The target was a cyclic nucleotide-binding domain-containing protein from Salmonella enterica.

Target sequence: MSDKLSAAQRDFLQNNIKRQLKTERLNILEFFKEQNSSIVYIETYGADEAFIFYSGDEFKDDFITILSGAAEISEEKNIEKWVKDHVPYIPDRLARCFAWYTIYRHD

Starting nanobody, numbered sequentially along the chain: QVQLQESGGGLVQAGGSLRLSCAASGSTTNIIQMGWYRQAPGKEREFVAAITENGATLYRDSVKGRFTISRDNAKNTVYLQMNSLKPEDTAVYYCAAIASVSGKITFYWGQGTQVTVSS

In silico complex, binder last:
């Protein structure tokens, strides 16, 4: 389930991600946060969708990793395990919620 | 568009050290993060360490304090200093790079280098 972002928070997060991905074209689709871990679901106008993973302050810190592309996501047989293996410190609840979201989301 | 060349693997006794290197070539200005993953026989590939363009570093808990990732931006090379090695660190170590071109994210992988830690 996505978490609420204020207009100011959305602007800060969007700018942080644009800087990190070196793009001016970005839309935030969803935001998930549990404890010190967060996941930002994005799309770019000319590219596939992506999930960006943060630990700490997602408004100014560098991302931990990215899970991108419909093909790469659909090819992972156990998204929950992938996230736990690739994202240090992610709470179990967030990893499970994310895994369910990727299975049931629609483009 | 990005090629990764790994080196530095080998056989070492428990408690020893190794330093892995990964040189990136090609469209390296598009790289936004580099790191190391590993895969032991019969196990899935797992995250080990990463370093971002801004120098932020991240580690898997089991290697924190023993492994250090670093980067030489002038040479587009990342290093993994592995100290206090344990038999459980035995795996093929893969260099990985995350690149972004107009927001399109691509992962690039090296061919892997074997690290074997004997007891």
């Amino acid at each position: 389930m996505s978490d609420k972002l204020s207009a100011a928070q959305r602007d800060f997060l969007q700018n942080n991600i644009k800087r990190q991905l070196k793009t001016e074209r970005l839309n935030i689709l969803e935001f998930f946060k549990e404890q010190n871990s967060s996941i930002v679901y994005i799309e770019t106008y000319g590219a596939d969708e992506a999930f960006i993973f943060y630990s700490g302050d997602e408004f100014k810190d560098d991302f931990i990793t990215i899970l991108s592309g419909a093909a790469e996501i659909s090819e992972e047989k156990n998204i929950e395990k992938w996230v736990k293996d690739h994202v240090p410190y992610i709470p179990d609840r967030l990893a499970r919620c994310f895994a369910w979201y990727t299975i049931y989301r629609h483009d | 568009q990005v090629q990764l060349q790994e080196s530095g693997g080998g056989l070492v006794q428990a408690g020893g050290s190794l330093r892995l290197s990964c040189a990136a070539s090609g469209s390296t200005t598009n790289i936004i993060q580099m790191g190391w993953y590993r895969q032991a026989p019969g196990k899935e590939r797992e995250f080990v360490a990463a370093i971002t363009e801004n120098g932020a570093t991240l580690y898997r808990d089991s290697v924190k304090g023993r492994f250090t990732i670093s980067r030489d931006n002038a040479k587009n090379t990342v290093y993994l200093q592995m100290n206090s090695l344990k038999p459980e660190d035995t795996a093929v170590y893969y260099c990985a790079a995350i690149a972004s071109v107009s927001g399109k994210i691509t992962f690039y992988w090296g061919q892997g280098t074997q690290v074997t830690v004997s007891s």

All structures and changes in binding described here were predicted computationally, and none was measured in the laboratory.

## Variant 1: T29->S

The substitution T29->S in CDR1 was predicted to be neutral, and the starting design remained the reference for comparison. Threonine and serine both hydrogen-bonded to target K22 through their backbone, so the methyl group of threonine was probably dispensable. Elsewhere, binder F107 lost its contact with target I66, at no evident cost.

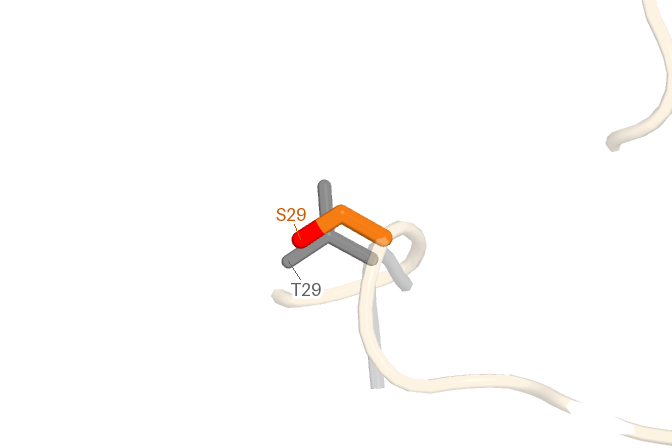
T29->S is shown with the old side chain in gray and the new one in orange; target residues, blue in other close-ups, are too distant to appear. The close-ups each come from a single predicted structure, whose polar contacts are dashed; the text counts only contacts that most of the models share.

## Variant 2: F107->R

Predicted affinity rose with F107->R in CDR3, and this variant became the reference. Phenylalanine had rested against target I66. Arginine instead hydrogen-bonded to the backbone of I66 and formed a salt bridge with target E72. An accessible backbone beside a carboxylate apparently suited a long, positively charged donor better than a nonpolar ring. Binder L58 also gained contact with target P88, while binder I105 stopped packing against target S68.

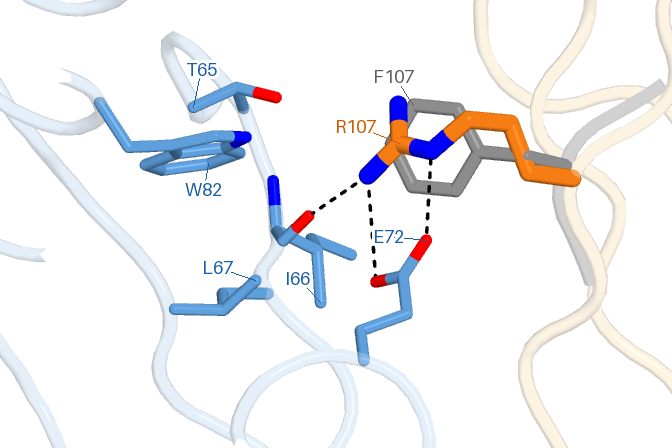
F107->R is shown with target T65, I66, L67, E72 and W82.

## Variant 3: T29->S

In the background containing R107, T29->S left predicted binding essentially unchanged and was not retained. The main-chain hydrogen bond to target K22 persisted, as expected of an interaction that does not involve the binder's side chain.

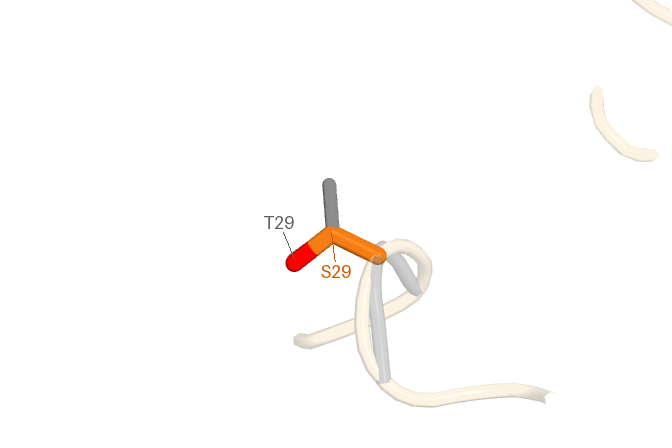
T29->S is shown with no target residue near enough to draw.

## Variant 4: S100->L

S100->L in CDR3 was predicted to impair binding severely, and serine was kept. Serine had fitted against target L21 and hydrogen-bonded to its backbone. Leucine, which has no hydroxyl, lost that bond and only grazed L21 despite its greater size. The contact between binder L58 and target P88 also disappeared. Although L21 is hydrophobic, its polar backbone seems to have mattered more at this position.

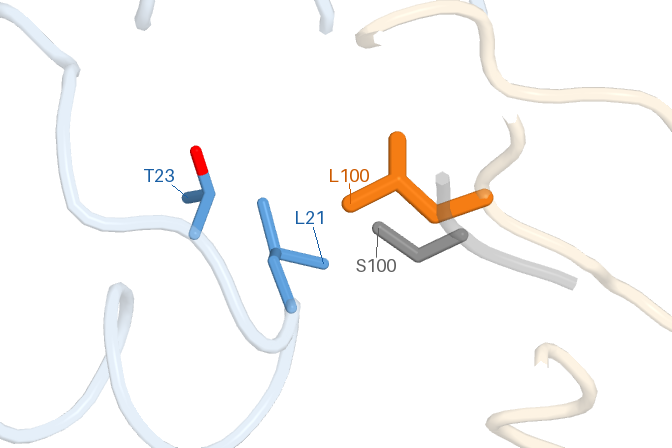
S100->L is shown beside target L21 and T23.

## Variant 5: Q33->R

Predicted binding was weaker with Q33->R in CDR1, so the reference stood. Both side chains lay against target F63, but glutamine hydrogen-bonded to the backbone of target I64, whereas arginine bonded to that of F63. Binder A56 lost contact with target D62, and binder G103 gained a backbone hydrogen bond to target T44. The shorter, neutral amide may have matched this edge of the target strand more closely.

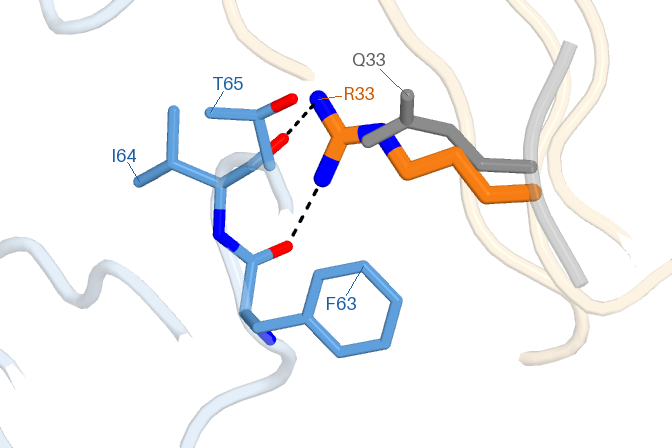
Q33->R is shown with target F63, I64 and T65.

## Variant 6: R107->Y

R107->Y in CDR3 was predicted to be deleterious and was not carried forward. Tyrosine preserved the hydrogen bond to the backbone of target I66 but could not replace the salt bridge with target E72. The comparison suggests that the charge pair contributed something beyond the backbone bond alone.

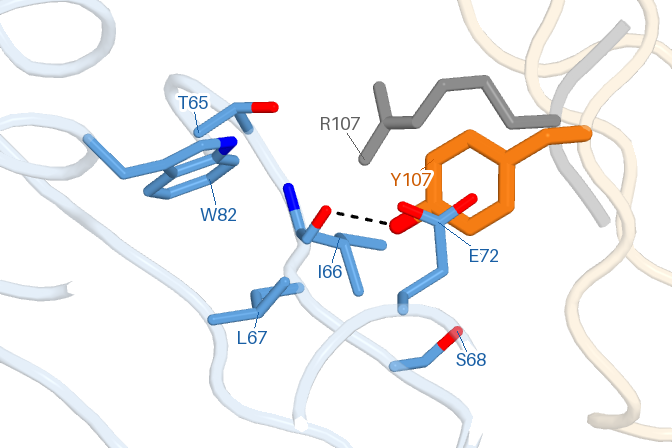
R107->Y is shown among target residues including I66, S68 and E72.

## Variant 7: T29->R

With T29->R in CDR1, predicted affinity stayed about level, and threonine remained in the reference. Arginine made the same backbone hydrogen bond to target K22 and added no interaction of its own. Tolerance of both a small hydroxyl and a large cation implied that this side chain played little part in recognition.

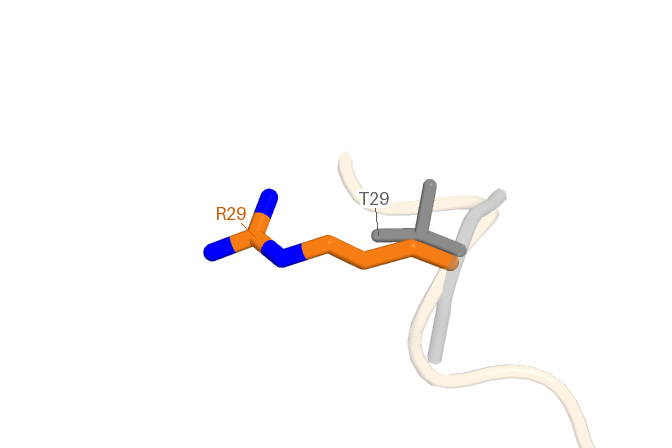
T29->R is shown without target residues, none being close enough.

## Variant 8: R107->H

Predicted affinity fell with R107->H in CDR3, and arginine was retained. Histidine made only glancing contact with target I66, S68 and E72, losing both the backbone hydrogen bond and the salt bridge. Being shorter and largely uncharged at neutral pH, it was probably unable to span the two partners. Renewed packing of binder I105 against target S68 did not make up the difference.

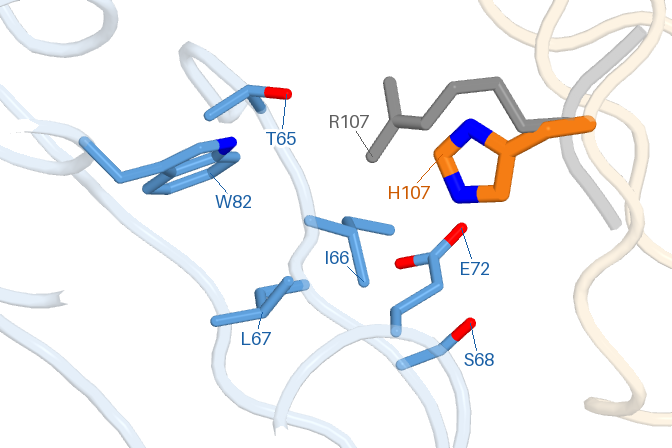
R107->H is shown near target I66, S68, E72 and W82.

## Variant 9: R107->L

The CDR3 substitution R107->L was predicted to be strongly deleterious and was discarded. The nanobody could not be placed reliably on the target, so no new contacts could be assigned. Leucine's side chain can neither hydrogen-bond to target I66 nor pair with target E72, which is a plausible but unconfirmed explanation.

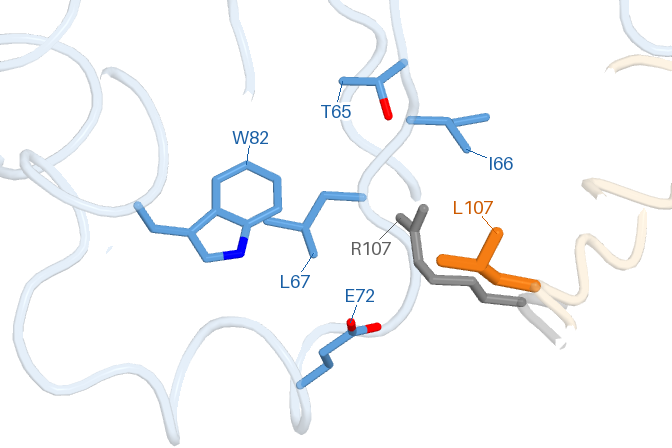
R107->L is shown with target T65, I66, L67, E72 and W82.

## Variant 10: Q33->R, L58->N and S100->L

Together, Q33->R in CDR1, L58->N in CDR2 and S100->L in CDR3 were predicted to impair binding, and none was kept. The nanobody shifted on the target. R33 lay against target T65, giving up glutamine's contacts with F63 and I64. N58 exchanged packing against target I64 and P88 for hydrogen bonds to the backbones of I64 and H86. L100 touched target L21 and T23 but lacked serine's hydrogen bond.

Elsewhere, the CDR3 backbone gained bonds to target T44 and D48, while binder D61 lost its bond to target Y89. The predicted loss was milder than with S100->L alone, perhaps because the altered pose accommodated leucine better.

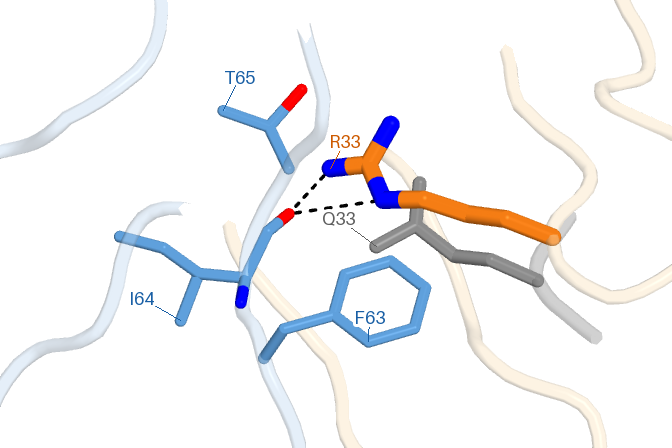
Q33->R, one of the three substitutions, is shown with target F63, I64 and T65.

## Variant 11: R107->M

Predicted binding was much weaker with R107->M in CDR3, leaving the reference unchanged. No dependable binding mode emerged. Methionine is long and flexible like arginine but lacks the guanidinium group that engaged target I66 and E72, so reach alone appeared insufficient. Both aliphatic replacements fared worse than tyrosine or histidine, a difference the contacts did not fully explain.

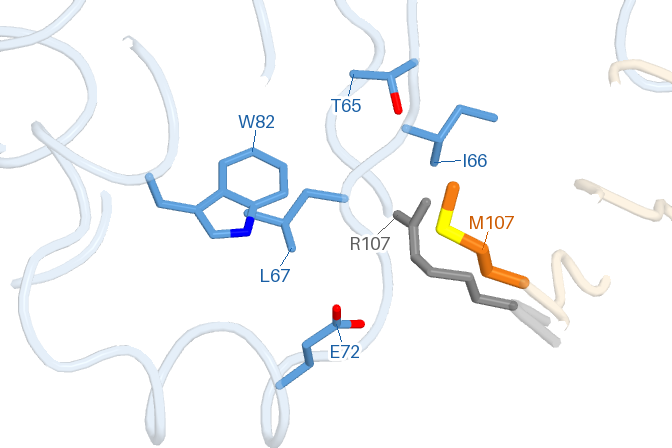
R107->M is shown among target residues including I66, E72 and W82.

## Variant 12: I32->Y, A56->S and R107->L

Predicted affinity fell sharply when I32->Y in CDR1, A56->S in CDR2 and R107->L in CDR3 were combined, and the set was dropped. In the reference, I32 had contacted target K22 and F63, A56 had touched target D62, and R107 had linked target I66 and E72. The variant's placement was too uncertain to interpret. Because R107->L had a similar effect alone, nothing could be concluded about the other two substitutions.

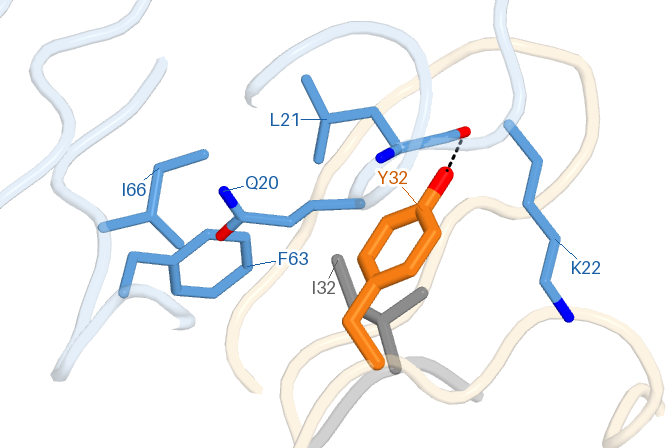
I32->Y is shown with target Q20, L21, K22, F63 and I66.

## Variant 13: N54->F, S102->F and G103->N

The combination of N54->F in CDR2 with S102->F and G103->N in CDR3 was predicted to be highly deleterious and was not adopted. F54 still lay against target D62 but lost asparagine's hydrogen bond, leaving a nonpolar ring beside a carboxylate. S102 had only brushed the target, and F102 found no consistent partner. N103 engaged more closely than glycine had, hydrogen-bonding to target T44 and the backbone of target E24.

Among other rearrangements, binder T52 stopped packing against D62, binder D61 left target Y89, and binder R60 gained a salt bridge with target D85. Disruption around D62 may have outweighed the new bonds, but no substitution was tested separately.

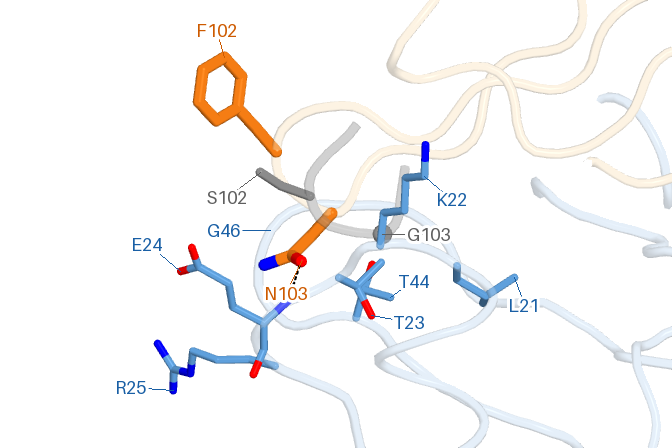
G103->N and S102->F are shown with target residues including T23, E24 and T44.

## Variant 14: Q33->L, L58->T and I105->L

Q33->L in CDR1, L58->T in CDR2 and I105->L in CDR3 were jointly predicted to improve binding, making this variant the reference. L33 stayed against target F63 but lost the hydrogen bond to the I64 backbone. The smaller T58 kept contact with target P88 and released I64. L105 lay against target I66 and S68, where isoleucine had contacted L21 and I66.

Binder R60 gained a salt bridge with target D85 and binder G103 a backbone bond to target T44, while binder D61 lost its contacts with target Y89. Similar changes had accompanied variant 13, so they did not by themselves explain the gain.

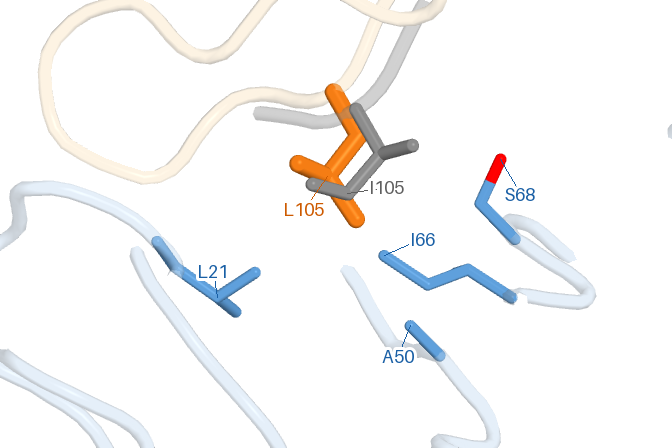
I105->L is shown with target L21, A50, I66 and S68.

## Variant 15: L33->Q

Restoring glutamine in CDR1 through L33->Q was predicted to be beneficial, and the variant became the reference, with T58 and L105 retained. Glutamine kept the contact with target F63 and recovered the hydrogen bond to the I64 backbone, the likely source of its advantage. Binder I32, T58 and I98 gained packing against target L21, I64 and I66, respectively, while binder S100 and L105 lost some of theirs.

The preceding gain had therefore probably come despite Q33->L, from L58->T, I105->L or both.

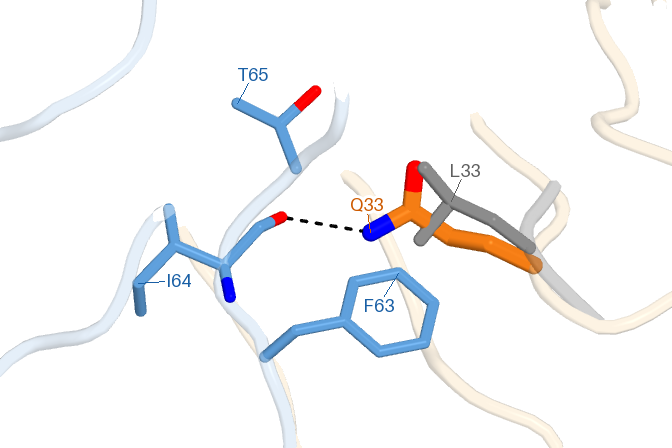
L33->Q is shown beside target F63, I64 and T65.

## Variant 16: I32->N

I32->N in CDR1 made predicted binding far weaker, and isoleucine was kept. It had nestled against target L21, K22 and F63. Asparagine retained only the F63 contact and added a hydrogen bond to the backbone of target Q20. The bonds from binder T29 to target K22 and from binder S100 to target L21 also vanished. A polar amide was probably a poor match for this largely nonpolar patch, where isoleucine may also have steadied neighboring interactions.

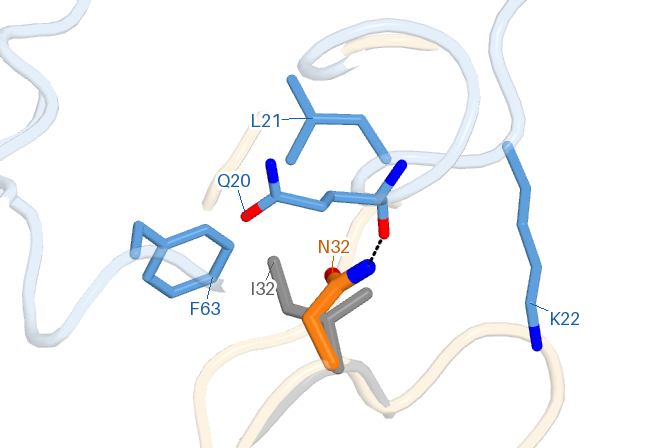
I32->N is shown with target Q20, L21, K22 and F63.

## Variant 17: I31->Y

The CDR1 substitution I31->Y was predicted to be neutral and was not carried forward. Isoleucine had only skimmed target K22, and tyrosine made no persistent target contact. Nearby, K22 lost its interactions with binder T29 and I32 and met binder N30 instead. Unlike its neighbor at position 32, this side chain appeared peripheral enough to accept a large ring.

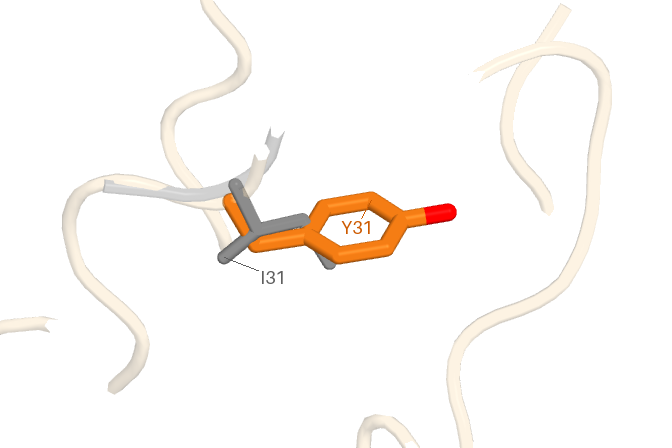
I31->Y is shown with no target residue within drawing range.

## Variant 18: I32->L, E53->R and K104->S

Predicted affinity fell steeply with I32->L in CDR1, E53->R in CDR2 and K104->S in CDR3, so the reference was retained. L32 touched target L21 but no longer K22 or F63. E53 had formed a salt bridge with target K22, whereas R53 placed a positive charge beside that lysine. Position 104 made only marginal contact before and after, although binder L105 lost its backbone bond to target D48. Charge repulsion and poorer packing were both plausible causes, and their effects could not be separated.

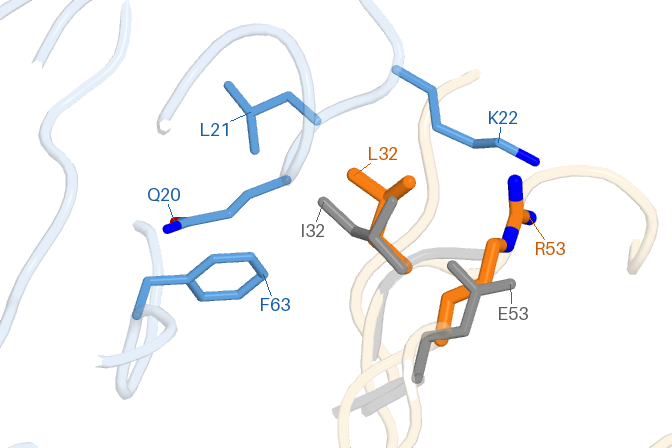
I32->L and E53->R are shown with target Q20, L21, K22 and F63.

## The final design and the target's preferences

Variant 15 was the best design overall. It differed from the start by L58->T, I105->L and F107->R, its predicted binding was much stronger, and its interface was modelled with confidence.

Final sequence: QVQLQESGGGLVQAGGSLRLSCAASGSTTNIIQMGWYRQAPGKEREFVAAITENGATTYRDSVKGRFTISRDNAKNTVYLQMNSLKPEDTAVYYCAAIASVSGKLTRYWGQGTQVTVSS

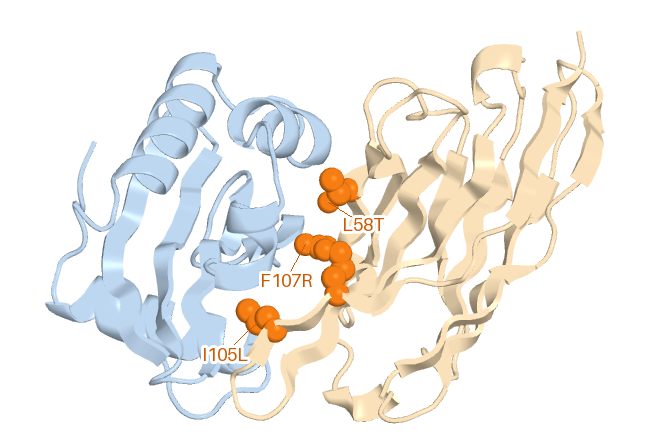
The final complex is shown with the target in pale blue, the binder in pale orange and the side chains that differ from the start as orange spheres.

The predictions favored a binder that combined hydrogen bonds to the target's exposed backbone with complementary charges and nonpolar packing. Single substitutions gave the clearest evidence. Binder position 107 favored arginine, which reached both the backbone of target I66 and the charge of E72. Position 33 favored glutamine for the target I64 backbone, and position 100 the small hydroxyl of serine for the target L21 backbone. Position 32 favored hydrophobic isoleucine against target L21, K22 and F63.

Support was less direct for binder T58 and L105, which were favored as a pair, for an acidic residue at binder position 53 opposite target K22, and for a hydrogen-bond donor at position 54 opposite target D62. Binder framework residues Y37, E44, F47, R60 and D61 contacted the target surface formed by K81, D85, H86 and Y89, but were never varied. Binder positions 29 and 31 tolerated the substitutions tried without predicted benefit.

The predictions argued against uncharged replacements for binder R107, leucine at 100, leucine or arginine at 33, asparagine at 32 and, more tentatively, a positive charge facing target K22.